A binder for this site has to cover a small greasy patch without neglecting its polar surroundings. The target is a NADAR family protein from Paracoccaceae, and the sequence used may be only one domain of it. The binder is a minibinder of 63 residues. Structures and outcomes alike came from computational prediction; nothing here was measured in the laboratory.

Target sequence: MSDVRFHGANGQFGFLSNFSDHGFMHEGIRWATVEHFYQASKFNDPVSIINISQCETPALAKHLGGRTAGIRADWHDVRLSVMRTGVLLKFQQNKEIAEKLCKITGDIVEVSKDDAFWGAGIDGNGENNLGKILMEARQRICDQ

Starting binder sequence: MKMSFARLIRDVRELLPEMDVGSAEYRRALARFIARRMPGLSDDEVRRAVDALVRFLQRQQRQ

The two are predicted to dock like this:
């Protein structure tokens, strides 16, 4: 029971990735992955939301979310809350990965060379906000 | 903008009950709903929104 470092949706800890194929229901809408939910949440325009939600892969959803005009003005204020919501629902609604999450007792670190906000960044000094959110979800799900 | 996407979908589901989502009747009803809620849209913009919403609702039903 040690710390976990993960990158991408492949391998033993791929279920921690926003790209993992673990969907969930939120406010009556089914989302294929956390990444689809996160990227679509950038927008208020229904057509933009629909187009992102229907991407065949989370990689396409990320790409389309990064190039679609009209990002909501308050995005930087809400993106942590959006990620928290998606990650929690994913684990609440997918019991097999919830059980795996509960077996991780140490720190969780998202290893990303290019992302110091969500992950550890190239030098390991990033904020690791995805890892923190995963640990918050573990606390909430596994303590009850 | 006065309405979230989730609320839009909920309102559509409540106002257009259990009709065949792909039917011409459903599409006409949805177009009237959108035009009323968003009166600045052109006819083409309404049609595109209807097409997108119908595809979205049909896919939600399959999952």
């Amino acid at each position: 029971m040690s710390d976990v470092r993960f990158h991408g949706a492949n391998g033993q800890f791929g279920f921690l990735s926003n790209f993992s194929d673990h969907g969930f229901m939120h406010e009556g809408i089914r989302w294929a992955t956390v990444e689809h939910f996160y990227q679509a949440s950038k927008f208020n325009d229904p057509v933009s939301i629909i187009n992102i939600s229907q991407c065949e892969t989370p990689a396409l959803a990320k790409h389309l979310g990064g190039r679609t005009a009209g990002i909501r003005a308050d995005w930087h204020d809400v993106r942590l809350s959006v990620m928290r919501t998606g990650v929690l629902l994913k684990f609440q609604q997918n019991k097999e990965i919830a059980e795996k999450l509960c077996k991780i007792t140490g720190d969780i670190v998202e290893v990303s060379k290019d992302d110091a906000f969500w992950g550890a960044g190239i030098d390991g000094n990033g904020e690791n906000n995805l890892g923190k959110i995963l640990m918050e979800a573990r606390q909430r799900i596994c303590d009850q | 903008m006065k309405m979230s996407f989730a609320r839009l979908i909920r309102d559509v589901r409540e106002l257009l009950p259990e009709m065949d989502v792909g039917s011409a009747e459903y599409r006409r009803a949805l177009a009237r709903f959108i035009a009323r809620r968003m009166p600045g849209l052109s006819d083409d913009e309404v049609r595109r929104a209807v097409d997108a919403l119908v595809r979205f609702l049909q896919r939600q039903q399959r999952q």

On the target, the greasy patch was formed by Ile29, on a strand, and by Pro46, Ile49 and Ile50, on a helix. Around it lay Glu27, the exposed backbone of Gly28 and Arg30, and the polar helix residues Asn51, Ser53 and Gln54. In the starting model, the binder's first helix set Phe5 against all four greasy residues, Leu8 against Pro46 and Ile9 against Ile29, while Ala6 lay against Glu27 and Arg13 hydrogen-bonded to the backbone of Gly28. Its third helix brought Ala52 and Leu53 to Ile50, Phe56 to Ile29 and Ile50, and Arg59 to Gln54. Gln60 hydrogen-bonded to the backbone of Arg30, and Gln63 lay against the same residue. This design was the first incumbent.

The first variant carried isoleucine in place of the binder's Phe56. Taken alone, it was predicted to bind the target far less tightly than the incumbent, which was retained. Phe56 had lain against the target's Ile29 and Ile50; with isoleucine, the model could not settle on a trustworthy placement. A plausible reason is the loss of the broad aromatic ring, which a smaller branched side chain does not replace.

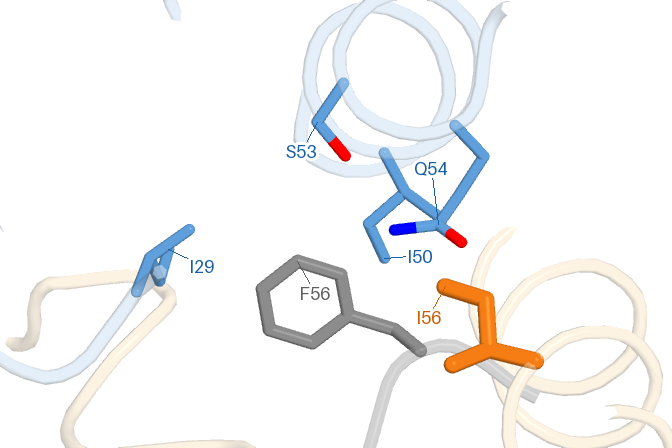
Isoleucine (orange) in place of the binder's Phe56 (gray), with the target's Ile29, Ile50, Ser53 and Gln54 in blue. Here and below, any dashes link polar atoms that lie close in one sampled model; the description keeps to bonds found in a majority of the models.

The next variant combined leucine in place of Ala6, isoleucine in place of Leu53 and tyrosine in place of Gln63. With these in place, predicted binding fell sharply, and the incumbent stood. The original residues had touched the target's Glu27, Ile50 and Arg30 respectively, but no reliable complex was modelled for the variant. Leucine's extra bulk beside Glu27 may have been unwelcome, although the three substitutions cannot be separated.

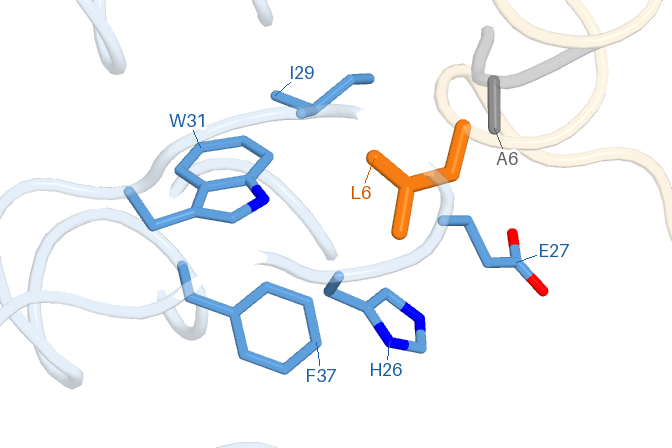
Leucine in place of the binder's Ala6, shown near the target's His26, Glu27, Ile29, Trp31 and Phe37.

Leucine in place of Arg59 was then examined together with tyrosine in place of Gln60. The predicted call was a large reduction in binding, so neither was carried forward. Leu59 only grazed the target's Gln54, and Tyr60 made slight contact with Gly28 instead of hydrogen-bonding to the backbone of Arg30. Arg13 also lost its hydrogen bond to Gly28. Met38 gained contact with Pro46, and Arg55 a hydrogen bond to Gln54, but these probably did not make up for the lost polar contacts.

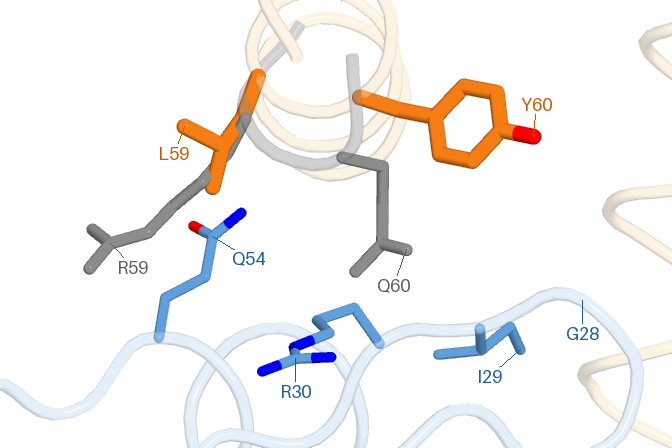
Leucine in place of Arg59 and tyrosine in place of Gln60 on the binder, with the target's Gly28, Ile29, Arg30 and Gln54.

For binding to the target, lysine in place of Leu53 was predicted to be strongly detrimental, and the incumbent remained. Leu53 had rested on the target's Ile50, whereas the lysine variant gave no dependable pose. A positive charge is costly to bury against a greasy side chain, which may explain the result.

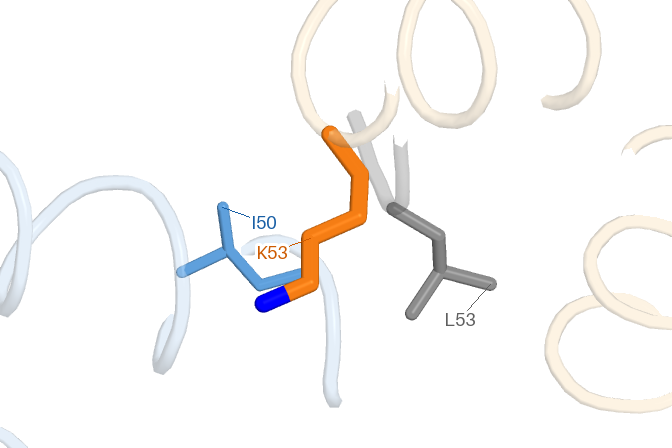
Lysine in place of the binder's Leu53, facing the target's Ile50.

Serine in place of Ala52 was paired with methionine in place of Phe56. Taken together, they were predicted to bind the target far less tightly than the incumbent, which was kept. Both original residues had touched the target's Ile50, and Phe56 had also covered Ile29; the model placed neither replacement with confidence. Methionine is greasy but lacks an aromatic ring, a possible weakness here, though serine may have contributed.

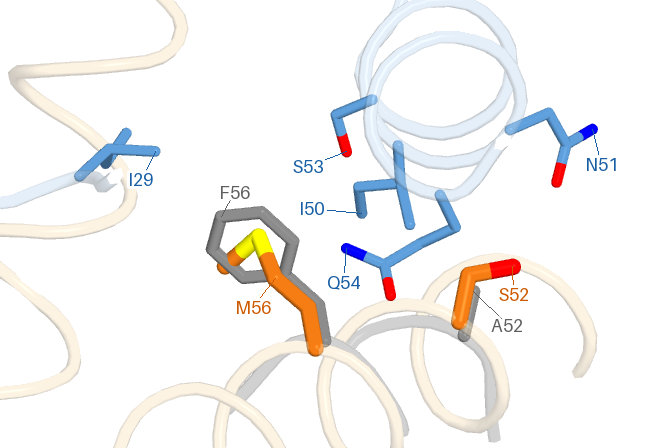
Serine in place of Ala52 and methionine in place of Phe56 on the binder, near the target's Ile29, Ile50, Asn51, Ser53 and Gln54.

With asparagine in place of Phe56, predicted binding dropped by a large margin, and the incumbent was unchanged. Again the contacts with the target's Ile29 and Ile50 could not be confirmed in a reliable model. Asparagine is small and polar, so it was probably a poor partner for two isoleucines.

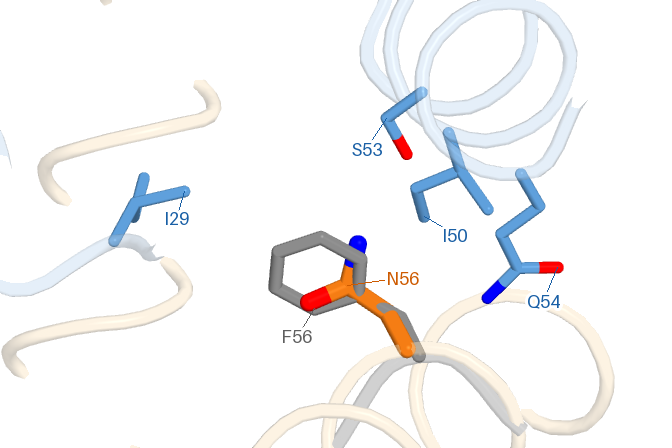
Asparagine in place of the binder's Phe56, laid onto the earlier design's pose beside the target's Ile29, Ile50, Ser53 and Gln54.

Valine in place of Leu53 was examined alongside aspartate in place of Gln60. The predicted call was again a large reduction in binding, and both were set aside. Leu53 had met the target's Ile50, and the side chain of Gln60 had hydrogen-bonded to the backbone of Arg30; the variant yielded no pose in which to trace either contact. Both replacements are shorter than the originals and may have reached the target less well, but their effects remain entangled.

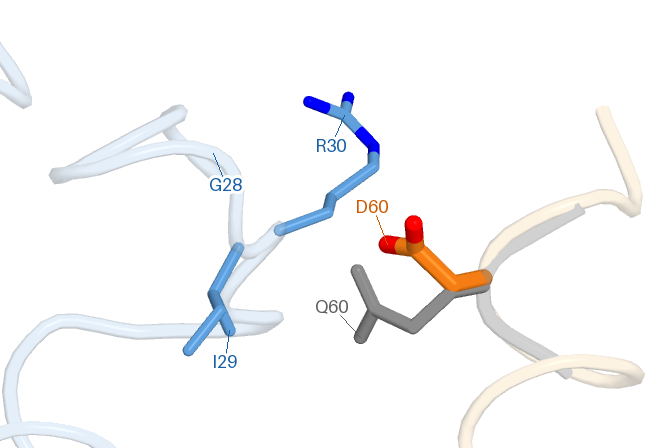
Aspartate in place of the binder's Gln60, laid onto the earlier design's pose near the target's Gly28, Ile29 and Arg30.

For binding to the target, leucine in place of Ile9 combined with leucine in place of Arg55 was predicted to be severely detrimental. The incumbent therefore stayed. Ile9 had lain against the target's Ile29, and Arg55 had made only light contact with Asn51 and Gln54. The model offered no convincing arrangement for the pair. Losing a charged side chain beside two polar residues may have mattered more than the mild exchange at position 9, but this was not tested separately.

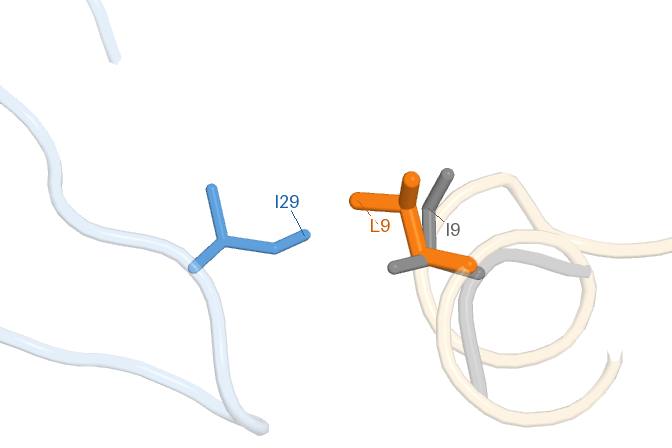
Leucine in place of the binder's Ile9, next to the target's Ile29.

Another variant carried leucine in place of Phe5, glutamate in place of Arg32 and tyrosine in place of Phe56. Taken together, these were predicted to bind the target far less tightly than the incumbent, which was retained. Phe5 had spanned the target's Ile29, Pro46, Ile49 and Ile50, and Phe56 had touched two of the same residues; Arg32 had no steady contact with the target. No confident complex emerged. Disturbing both aromatic anchors at once is a likely cause, but no single substitution can be blamed.

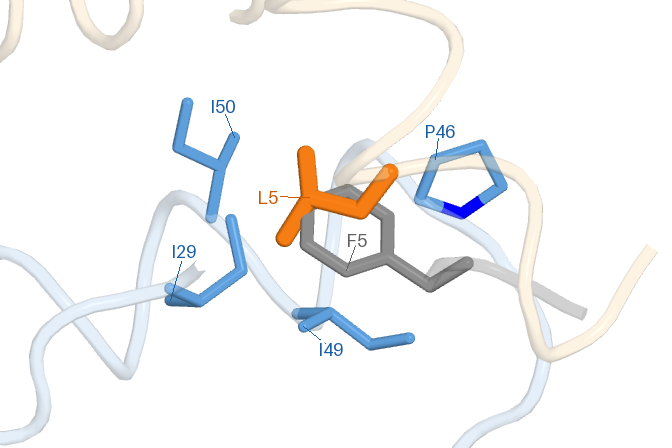
Leucine in place of the binder's Phe5, with the target's Ile29, Pro46, Ile49 and Ile50.

With glutamine in place of both Leu53 and Arg59, predicted binding fell heavily, and the incumbent held. Leu53 had covered the target's Ile50 and Arg59 had rested on Gln54, but neither contact could be followed in a reliable model. Glutamine's polar amide probably suited Ile50 poorly, while the part played by position 59 remains unknown.

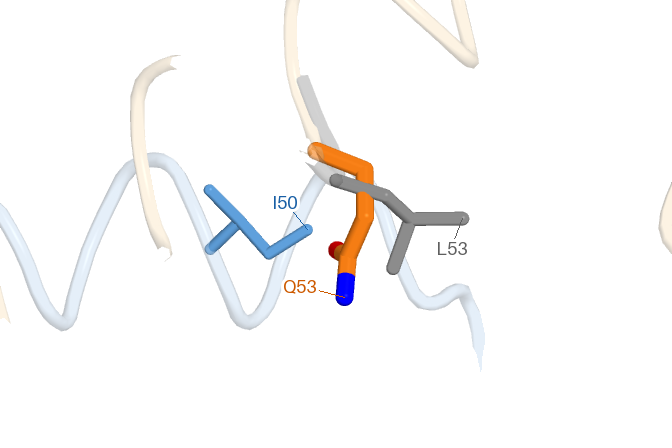
Glutamine in place of the binder's Leu53, laid onto the earlier design's pose beside the target's Ile50.

Tyrosine in place of Phe5 was examined by itself. The predicted call was a large reduction in binding, and Phe5 was kept. This substitution adds only a hydroxyl group to the ring, yet the model lost its confident placement against the target's Ile29, Pro46, Ile49 and Ile50. The added polar group may have fitted badly in such greasy surroundings.

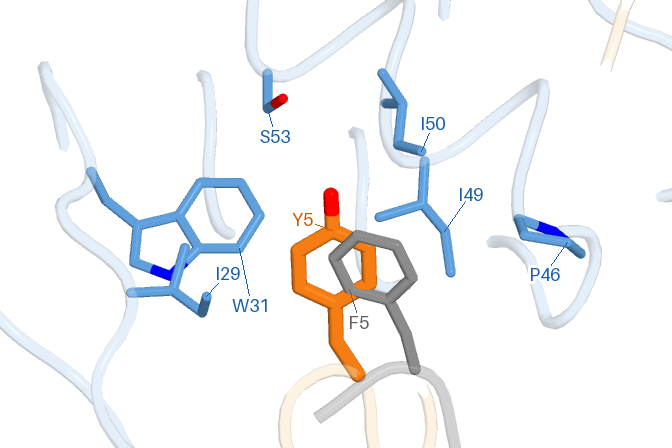
Tyrosine in place of the binder's Phe5, with the target's Ile29, Trp31, Pro46, Ile49, Ile50 and Ser53.

Isoleucine in place of Phe5 was joined by serine in place of Ala6 and tyrosine in place of Phe56. For binding to the target, the combination was predicted to be strongly detrimental, leaving the incumbent as it was. The affected residues had together covered the target's greasy patch and Glu27, and no trustworthy pose replaced that arrangement. Loss of the ring at position 5 may have contributed, though the three effects cannot be told apart.

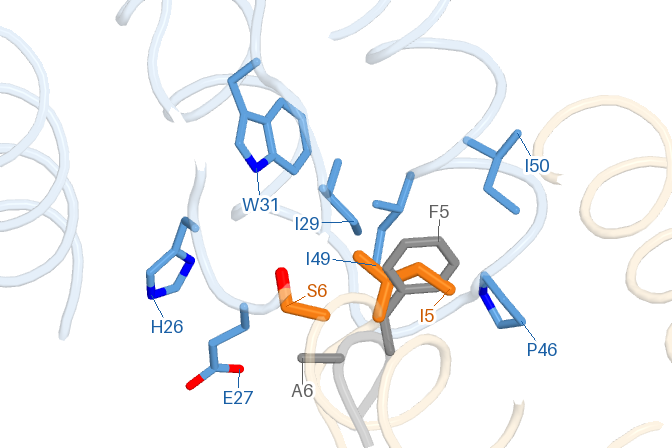
Isoleucine in place of Phe5 and serine in place of Ala6 on the binder, near the target's His26, Glu27, Ile29, Trp31, Pro46, Ile49 and Ile50.

The next variant had phenylalanine in place of Leu53. Taken alone, it was predicted to bind the target more tightly than the incumbent, and it became the new incumbent. Leu53 had touched only the target's Ile50; Phe53 lay against both Ile50 and Pro46. Its larger greasy surface probably accounts for the wider reach. Met38 also came to rest on Pro46, and the side chain of Arg59 gained a hydrogen bond to the backbone of Gln54.

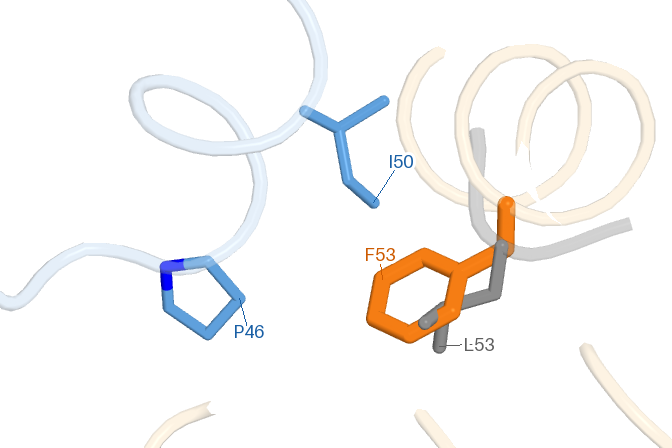
Phenylalanine in place of the binder's Leu53, with the target's Pro46 and Ile50.

Building on Phe53, a variant combined methionine in place of Arg48, lysine in place of Arg55 and tyrosine in place of Arg59. With all three in place, predicted binding rose, and they were carried forward. Position 48 had no steady contact with the target before or after. Arg55 gave up a hydrogen bond from its backbone to the target's Gln54, and Lys55 only brushed that residue. Tyr59 exchanged arginine's hydrogen bond for packing against Gln54, where its broad ring may have helped; the gain nevertheless belongs to the set.

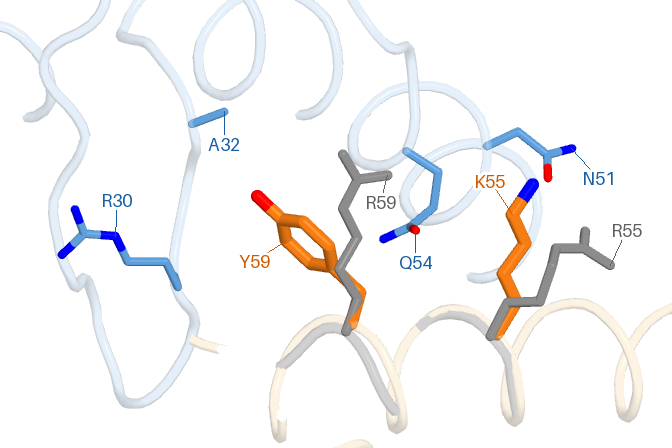
Tyrosine in place of Arg59 and lysine in place of Arg55 on the binder, near the target's Arg30, Ala32, Asn51 and Gln54.

Histidine in place of Phe56 was examined next. The predicted call was a large reduction in binding, and the incumbent was left unchanged. The contacts of Phe56 with the target's Ile29 and Ile50 had no reliable counterpart in the variant. Histidine keeps an aromatic ring, but a smaller and more polar one, which probably suited the isoleucines less well.

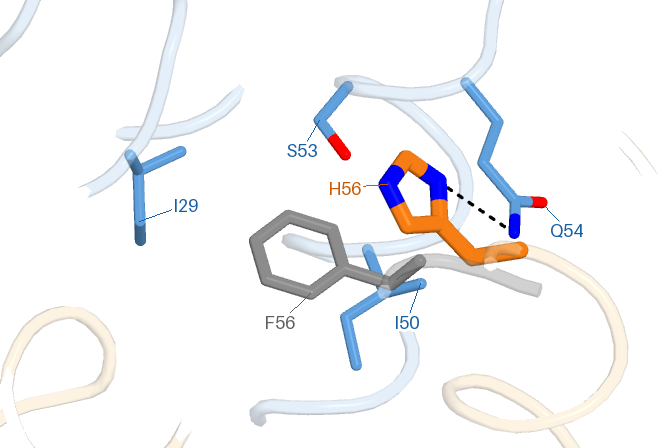
Histidine in place of the binder's Phe56, with the target's Ile29, Ile50, Ser53 and Gln54.

Leucine in place of Ala29 was combined with lysine in place of Leu41. For binding to the target, the pair was predicted to be beneficial, and it entered the incumbent. Neither position had steady contact with the target before or after the change, so the contacts do not explain the gain. Any effect was presumably indirect, and it cannot be assigned to either substitution.

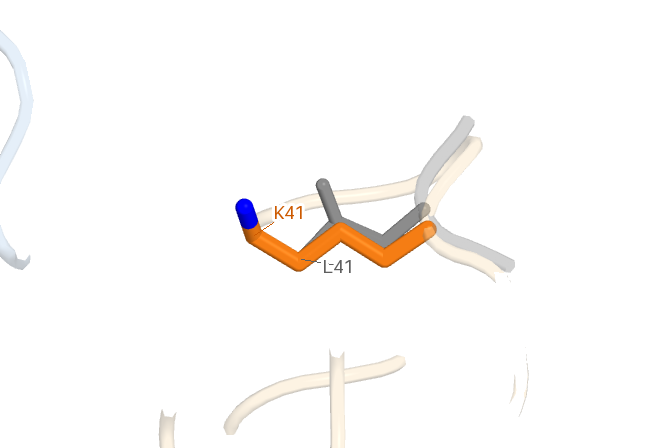
Lysine in place of the binder's Leu41, with no target residue close enough to be drawn.

This last variant was the best overall, and was predicted to bind far better than the starting design. It combined Phe53, Met48, Lys55, Tyr59, Leu29 and Lys41, and its interface was modelled with confidence.

Best binder sequence: MKMSFARLIRDVRELLPEMDVGSAEYRRLLARFIARRMPGKSDDEVRMAVDAFVKFLQYQQRQ

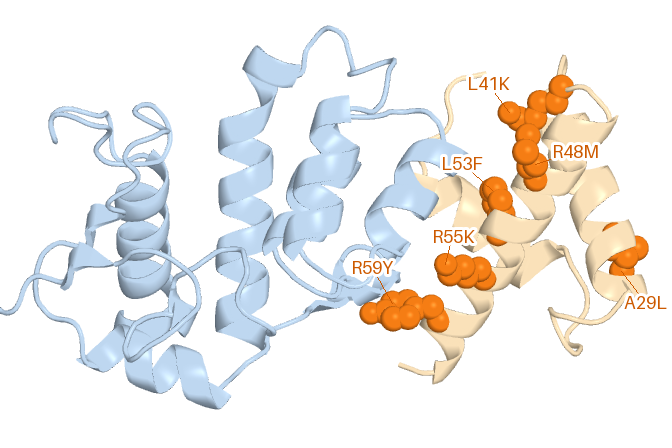
The whole final complex, with the target in pale blue, the binder in pale orange and the side chains that differ from the start as orange spheres.

From a binder, the predictions favor large, wholly greasy aromatic side chains against the target's Ile29, Pro46, Ile49 and Ile50. Phe5 and Phe56 appear to be the anchors: tyrosine failed alone at position 5, and isoleucine, asparagine and histidine each failed alone at position 56. Other replacements at these positions failed only in company, so the case against them is weaker. At position 53, phenylalanine was favored over leucine and lysine was disfavored; isoleucine, valine and glutamine also fared badly, but alongside other changes.

Around this core, the predictions favor keeping the side-chain hydrogen bonds of Gln60 to the backbone of Arg30 and of Arg13 to that of Gly28. Tyrosine at position 59 is a promising partner for Gln54, though its benefit was never isolated. Small Ala6 beside Glu27 is best left alone, since both variants that altered it did poorly, again with other changes present. What to avoid, above all, is placing charge or added polarity against the isoleucines, or trimming the aromatic rings that cover them.